Biochemist: The target is a DUF4911 domain-containing protein from a Bacillota bacterium: MSKDSNKTLYRGEAEILLSVEMSYVAPLKAFLEAEEGLFFMRVNETDKHVRLLIPREEETRARRFLRDLQKIIPFKIVSVNKSIPLN

The starting binder is an antibody Fv: VH: EVQLLESGGGLVQPGGSLRLSCAASGFSLDWFDMAWVRQAPGKGLEWVSRISDGDGTTHYADSVKGRFTISRDNSKNTLYLQMNSLRAEDTAVYYCAGELIVPDFSGGGRRSLYILHWGQGTLVTVSS VL: DIQMTQSPSSLSASVGDRVTITCRASQSISSALAWYQQKPGKAPKLLIYKASSLETGVPSRFSGSGSGTEFSLTISGLQPDDFATYYCQQAYSTPGTFGQGTKVEIK

Predicted starting complex, target first:
């Protein structure tokens, strides 16, 4: 079966920028990784930013998860940038 | 890099209308509460209006209620302020504002209203 | 609406001085207070949120304190770049009202 039969593998993504104190990076990472298949995470320790990639089709779930997680881990949601869909 | 760029300001007579636009880049408006804040020449900052990220609930300052309408078009990533029945006291620089989403453990887990992202402003002058 | 009152409305200070600006809320706002800096012809810039949390990139000579109804912004060792107008804003409830501003001038 060619790759054309699984269109969900090629959907766009959203990039979410978080700001968090370094002492909270480890617990933040643990919570995000526990949500299997939702977040791809990169940490920039120099500027205290955490960059998340999510599938666009999971945006609602990711948004809800991050808002709930903010109640227990003190991070900021700084920006969200989405892949530009073809209009 | 987040950028907010306002446009649509200008000179208008009392009773007239203008629509302000705020084009966002690097910043998806539908995730954030958005606001308009104005500053009359030589004066302080005054909150004007906000729109919530989820259900799009809107709020207005008493001084503009019934005359101004905040809205957004998520497909264009653009915030709007429709201003009707303009008065001389509406003369100001109008700033597009992106609100910071922050933990607030005392009040139910999150707080907005703190403004992290500001546009450069667009001047509206209402005079005869 | 929650009224925010700043004092003083203006002050003159020299480079190296320690200055303190105060902000009073008409009702308790817990720690939901921001401070902004604005230079002529420019948009405001967030300095402090949650009364005492310094925004990324803001020099450590800026500090905020207070809770409830009384808040302060302190600049320790004033620099030329700090001559500006400062605003407090309550972030407790809509509408997020601003204080009237405090202008910090060279003298």

Where do they meet?

Structural biologist: The site spans a target helix bearing Glu59, Arg63 and Arg67, a short loop, and a strand from Lys76 to Asn81, followed by Lys82. Heavy-chain loops make most of the contacts. Numbering is sequential along each chain. These structures and changes in binding are all predictions, not measurements. Each design is compared with the template, the best design so far.

Biochemist: What about heavy-chain serine 28 to arginine with light-chain tyrosine 49 to lysine?

Structural biologist: Ser28 hydrogen-bonds to target Val80 and rests against Lys82, while Tyr49 lies on target Lys76. The pair is predicted to diminish binding sharply, leaving no reliable bound structure. Both mutations put positive charge beside a target lysine, so repulsion is plausible.

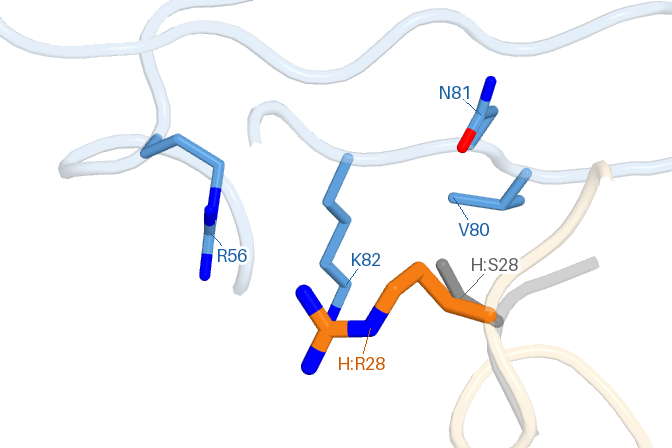
Heavy-chain serine 28 to arginine, overlaid on the template near target Val80 and Lys82, with the old side chain gray, the new orange and target residues blue. In every panel, a dashed line is a polar contact in that particular model; a bond that most other predictions lack is treated as absent in the text.

Biochemist: Heavy-chain phenylalanine 32 to tyrosine and phenylalanine 105 to threonine?

Structural biologist: Phe32 covers target Ile77 through Val80, and Phe105 meets target Lys71 and Pro74. Predicted affinity decreases steeply, and the docking becomes uncertain. An added hydroxyl or a lost ring could each spoil nonpolar packing.

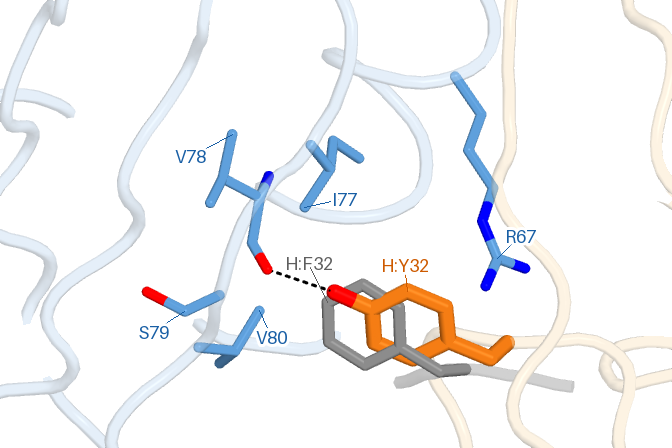
Heavy-chain phenylalanine 32 to tyrosine beside target Ile77 through Val80.

Biochemist: And heavy-chain phenylalanine 32 to glutamate with isoleucine 101 to leucine?

Structural biologist: Alongside Phe32, Ile101 touches target Ile77 and forms a backbone hydrogen bond with it. This design comes out far behind in the prediction, with no dependable placement. I suspect the charge against a largely hydrophobic patch, though it is not isolated.

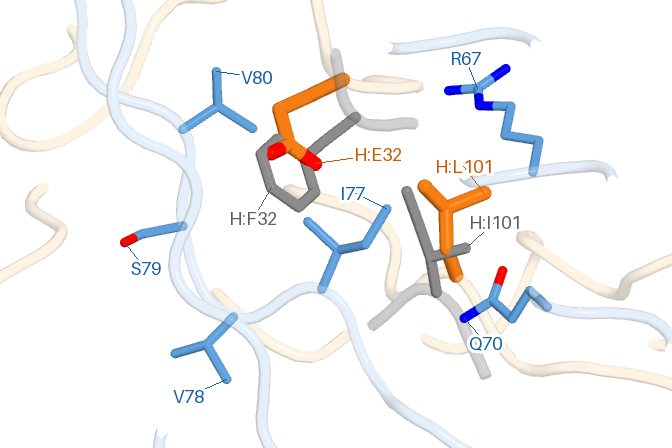
Heavy-chain phenylalanine 32 to glutamate and isoleucine 101 to leucine near target Gln70, Ile77 and Val80.

Biochemist: What does heavy-chain leucine 100 to isoleucine do?

Structural biologist: Leu100 rests against target Lys76. The mutation is predicted to boost binding and enters the template. Ile100 also reaches target Val78. Heavy-chain Trp31 gains target Ile77 as Ile101 loses it, and heavy-chain Phe105 gains target Ile73. Branching nearer the backbone may settle the loop into a better fit.

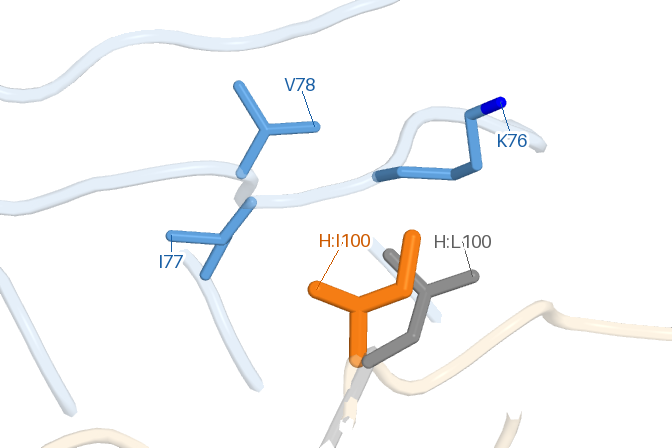
Heavy-chain leucine 100 to isoleucine beside target Lys76 and Val78.

Biochemist: On the light chain, tyrosine 49 to phenylalanine with threonine 56 to arginine?

Structural biologist: Tyr49 now hydrogen-bonds to target Lys76 as well as lying against it, and Thr56 grazes target Ser19 and Asp47. The pair is computed to be strongly unfavorable, and the complex is poorly defined. Phenylalanine lacks the hydrogen-bonding hydroxyl, but arginine's bulk could also be responsible.

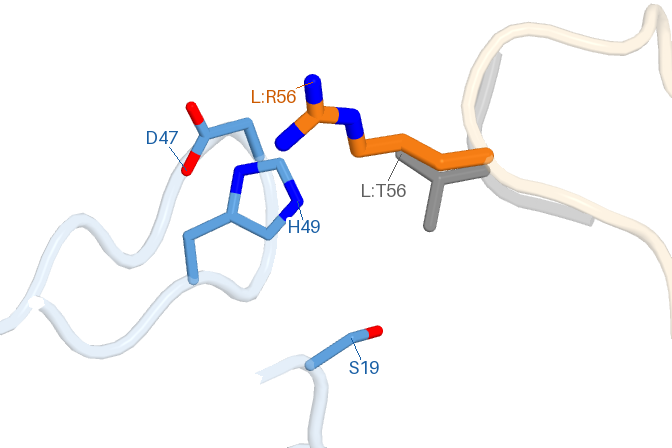
Light-chain threonine 56 to arginine, overlaid on the template near target Ser19 and Asp47.

Biochemist: Heavy-chain aspartate 30 to serine and proline 103 to isoleucine?

Structural biologist: Asp30 forms a salt bridge with target Lys82 and a backbone hydrogen bond to Arg63, although it sits near the like-charged Glu59. Pro103 touches target Gln70. The design is predicted to bind far more weakly, with no trustworthy arrangement. Losing the bridge may contribute, as may altered loop geometry.

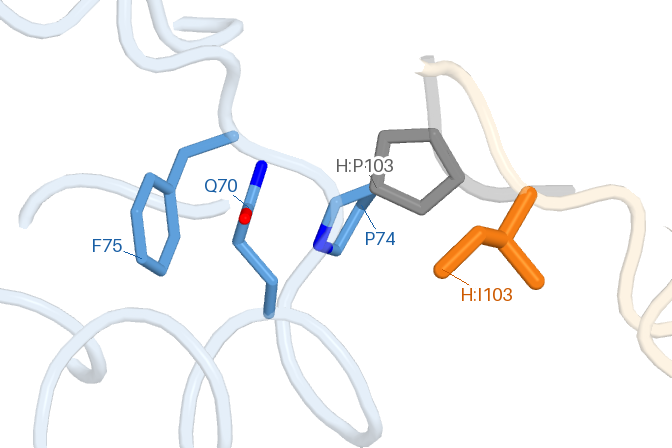
Heavy-chain proline 103 to isoleucine, overlaid on the template near target Gln70 and Pro74.

Biochemist: How about heavy-chain serine 28 to aspartate with isoleucine 101 to valine?

Structural biologist: Ser28 lies against target Val80 and Lys82, while Ile101 only brushes target Arg67, Gln70 and Lys76. Predicted affinity decreases. Asp28 gains a salt bridge to Lys82 and Val101 a backbone hydrogen bond to Gln70, but heavy-chain Ile100 loses target Val78. The new polar contacts may not repay the cost of shedding water.

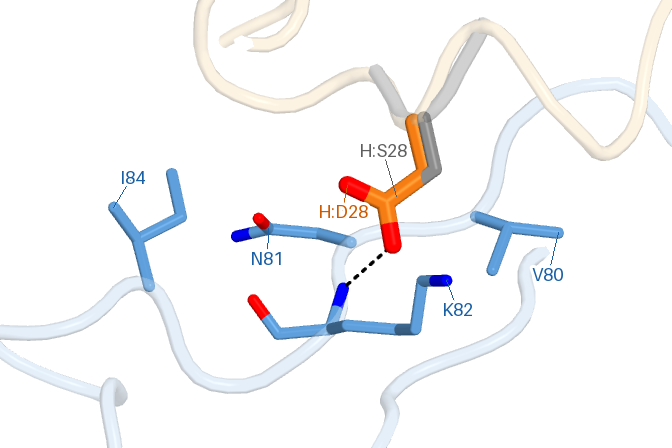
Heavy-chain serine 28 to aspartate beside target Val80 and Lys82.

Biochemist: Heavy-chain phenylalanine 27 to valine?

Structural biologist: Phe27 leans on target Ser79. The mutation is computed to be unfavorable. Valine merely skims target Val80, and heavy-chain Ile100 loses target Val78, suggesting a looser fit along the strand.

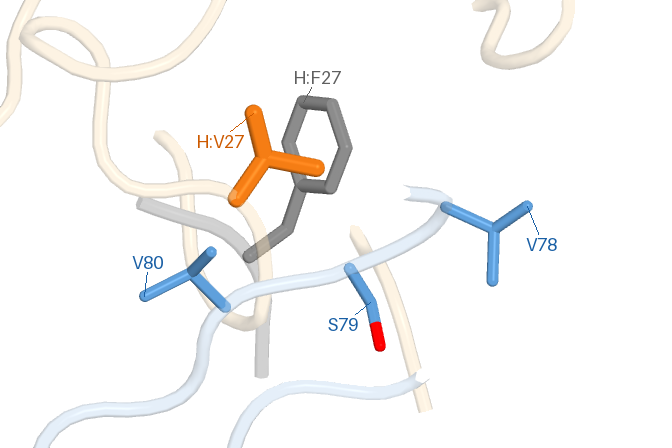
Heavy-chain phenylalanine 27 to valine beside target Ser79 and Val80.

Biochemist: Heavy-chain aspartate 53 to serine with light-chain threonine 56 to isoleucine?

Structural biologist: Asp53 makes a salt bridge with target Arg67, and Thr56 sits at the fringe by target Ser19 and Asp47. The design comes out far behind in the prediction, without a credible binding mode. The missing bridge is a likely cause, though Thr56 has now changed in two such designs.

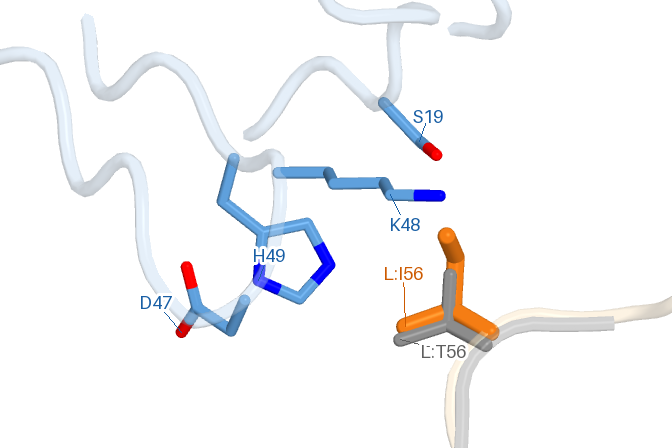
Light-chain threonine 56 to isoleucine, overlaid on the template near target Ser19 and Asp47.

Biochemist: What about heavy-chain phenylalanine 27 to serine and phenylalanine 105 to methionine?

Structural biologist: Phe27 contacts target Ser79, and Phe105 spans target Lys71 through Pro74. Predicted affinity is essentially unchanged, so the template stays. Ser27 keeps Ser79 and hydrogen-bonds to the target's Val80 backbone, while Met105 retains most of the ring's contacts. That may offset heavy-chain Ser28 and Ile100 losing some packing against the strand.

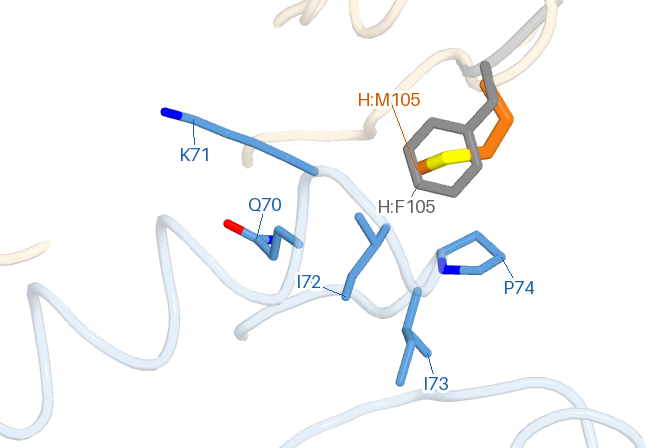
Heavy-chain phenylalanine 105 to methionine beside target Lys71 through Pro74.

Biochemist: Heavy-chain tryptophan 31 to tyrosine with proline 103 to glycine?

Structural biologist: Trp31 nestles among target Ile16, Glu59, Arg63, Leu66, Ile77 and Val80, hydrogen-bonding to Glu59 and, through its backbone, to Arg67. Pro103 meets target Gln70. The pair is predicted to diminish binding greatly, and no convincing complex emerges. A smaller ring may underfill the pocket, and glycine may loosen the loop.

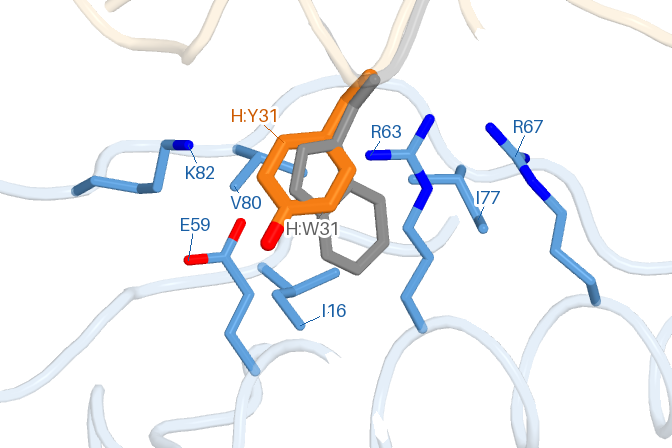
Heavy-chain tryptophan 31 to tyrosine, overlaid on the template near target Ile16, Glu59 and Ile77.

Biochemist: And heavy-chain aspartate 30 to serine alone?

Structural biologist: Asp30 is the partner of target Lys82 and Arg63. This design is predicted to bind more weakly, though less drastically than when Pro103 also changes. Serine keeps the backbone bond to Arg63 but loses the salt bridge, and heavy-chain Ile100 loses target Val78. Attraction to Lys82 apparently outweighs repulsion from target Glu59.

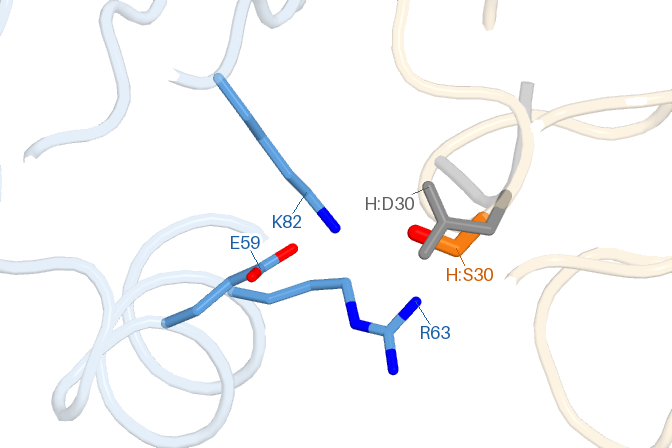
Heavy-chain aspartate 30 to serine among target Glu59, Arg63 and Lys82.

Biochemist: Heavy-chain serine 28 to alanine with arginine 111 to proline?

Structural biologist: Ser28 pairs its backbone with target Val80 and touches Lys82, while Arg111 grazes target Arg67 and Gln70. Predicted affinity increases, and both mutations join the template. Ala28 preserves serine's contacts, Pro111 makes no lasting contact, and heavy-chain Phe27 gains a backbone hydrogen bond with Val80. Better strand pairing, a stiffer loop or less positive charge near Arg67 could each help.

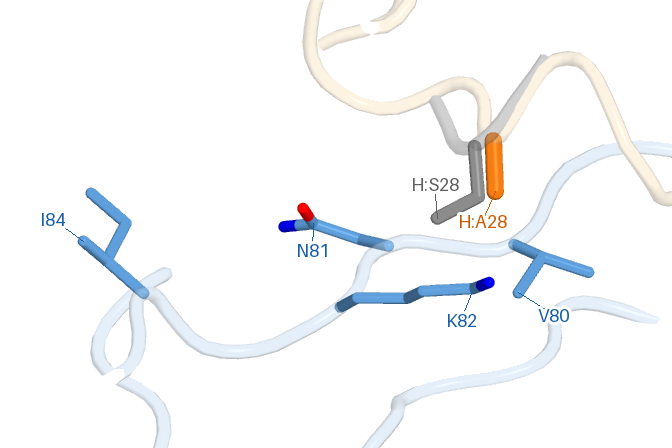
Heavy-chain serine 28 to alanine beside target Val80 and Lys82.

Biochemist: What about heavy-chain isoleucine 101 to leucine with proline 103 to isoleucine?

Structural biologist: In this template, Ile101 skims target Gln70 and Lys76, and Pro103 lies against target Pro74 and Phe75. The design comes out ahead in the prediction and becomes the template. Leu101 remains peripheral, and Ile103 rests on Gln70. These contacts do little to explain the gain. Both mutations appear in earlier designs that fall far behind, so their partners or the surrounding sequence probably matter.

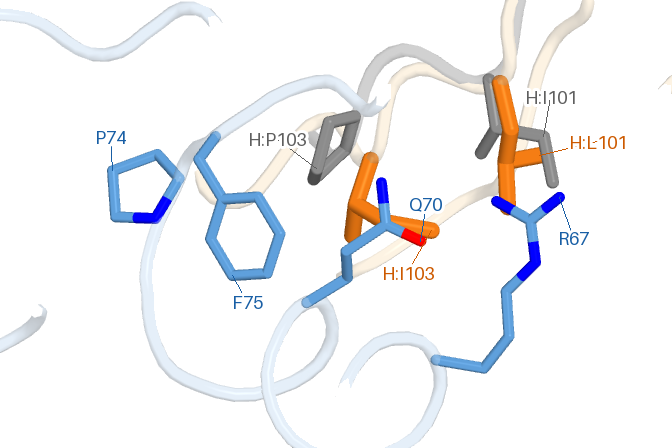
Heavy-chain isoleucine 101 to leucine and proline 103 to isoleucine near target Gln70, Pro74 and Phe75.

Biochemist: Heavy-chain phenylalanine 27 to tyrosine and tryptophan 31 to tyrosine?

Structural biologist: Phe27 touches target Ser79, and Trp31 fills its pocket between helix and strand. The pair is computed to be unfavorable. Tyr27 trades Ser79 for a backbone bond with target Val80. Tyr31 still hydrogen-bonds to target Glu59 and picks up Lys82, but no longer reaches Ile16, Leu66 or Ile77. That lost hydrophobic contact is a plausible cause.

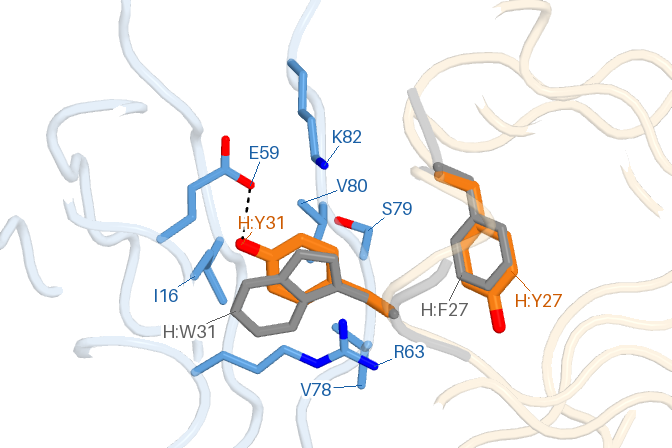
Heavy-chain phenylalanine 27 and tryptophan 31, each to tyrosine, near target Ile16, Glu59 and Ser79.

Biochemist: Heavy-chain aspartate 53 to glutamate with light-chain serine 30 to leucine?

Structural biologist: Asp53 pairs with target Arg67, and Ser30 has no persistent target contact. The design comes out level in the prediction and is not kept. Glu53 maintains the salt bridge and Leu30 stays off the target, so charge seems to matter more than length at heavy-chain 53.

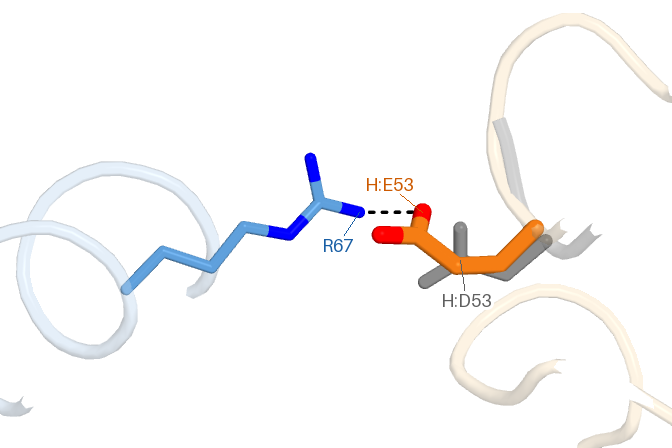
Heavy-chain aspartate 53 to glutamate beside target Arg67.

Biochemist: Heavy-chain glycine 26 to leucine?

Structural biologist: Gly26 lightly touches target Ser79, Val80 and Asn81. Predicted affinity holds about steady, and the template stands. Leu26 gains a backbone bond with Val80 and contact with Asn81, but heavy-chain Phe27 loses Ser79, perhaps an even trade.

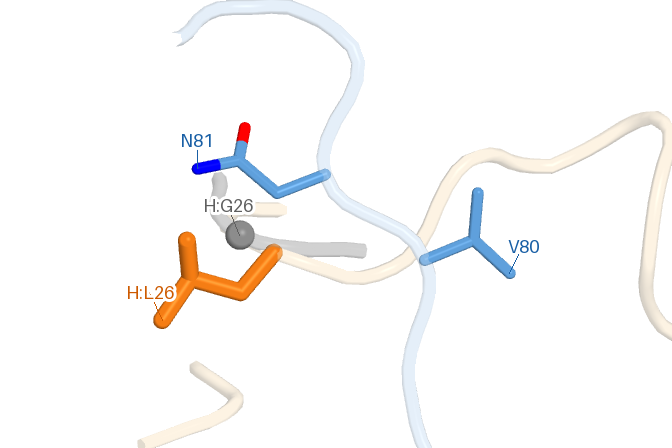
Heavy-chain glycine 26 to leucine beside target Val80 and Asn81.

Biochemist: Heavy-chain aspartate 30 to asparagine with phenylalanine 32 to isoleucine?

Structural biologist: Asp30 bridges to target Lys82, and Phe32 covers target Ile77 through Val80. The design is predicted to bind much more weakly, and its position on the target is unresolved. Losing the charge, the flat ring or both could account for that.

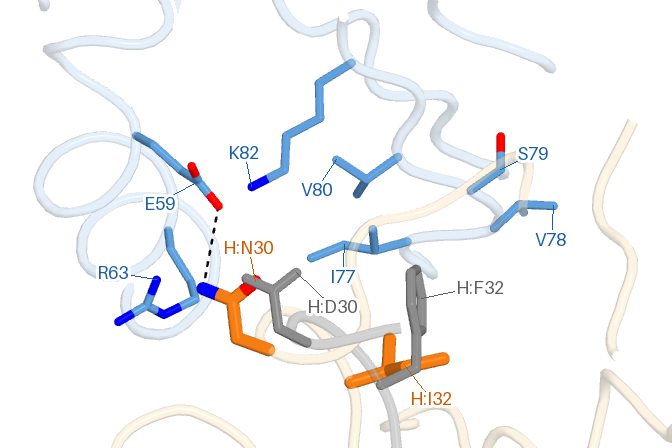
Heavy-chain aspartate 30 to asparagine and phenylalanine 32 to isoleucine near target Lys82 and Ile77 through Val80.

Biochemist: Which design is best overall?

Structural biologist: The template carrying heavy-chain Ala28, Ile100, Leu101, Ile103 and Pro111. It is predicted to bind far more tightly than the start, with a confidently modelled interface: VH: EVQLLESGGGLVQPGGSLRLSCAASGFALDWFDMAWVRQAPGKGLEWVSRISDGDGTTHYADSVKGRFTISRDNSKNTLYLQMNSLRAEDTAVYYCAGEILVIDFSGGGRPSLYILHWGQGTLVTVSS VL: DIQMTQSPSSLSASVGDRVTITCRASQSISSALAWYQQKPGKAPKLLIYKASSLETGVPSRFSGSGSGTEFSLTISGLQPDDFATYYCQQAYSTPGTFGQGTKVEIK

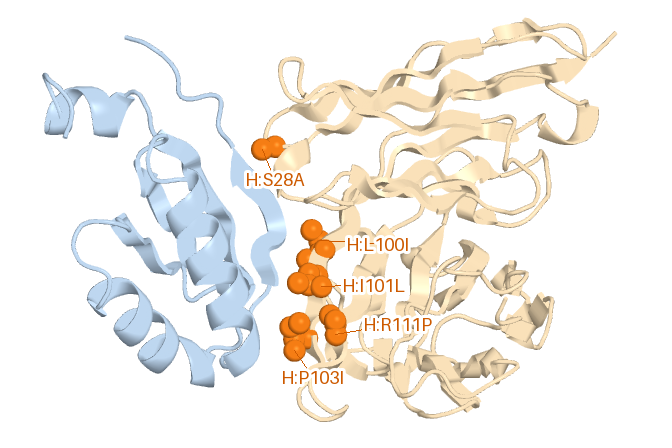
The final complex, with the target pale blue, the binder pale orange and the changed side chains as orange spheres.

Biochemist: So what does this target want from a binder?

Structural biologist: The predictions favor an aromatic core on the heavy chain: tryptophan at 31 between the target's helix and strand, and phenylalanine at 32 over that strand. A small, neutral residue at heavy-chain 28 suits backbone pairing with target Val80. Acids belong at heavy-chain 30 and 53, facing target Lys82 and Arg67, while light-chain Tyr49 and Glu55 hold target Lys76. In the long heavy-chain loop, they favor isoleucine at 100, leucine at 101 together with isoleucine at 103, and a sizable nonpolar side chain at 105. Proline at 111 is favored in combination with alanine at 28.

They argue against removing those acids, replacing the core rings, putting valine at heavy-chain 27, or adding positive charge beside the target's lysines. Much of this rests on paired mutations, so individual contributions remain uncertain, and an extra salt bridge or hydrogen bond does not guarantee higher predicted affinity.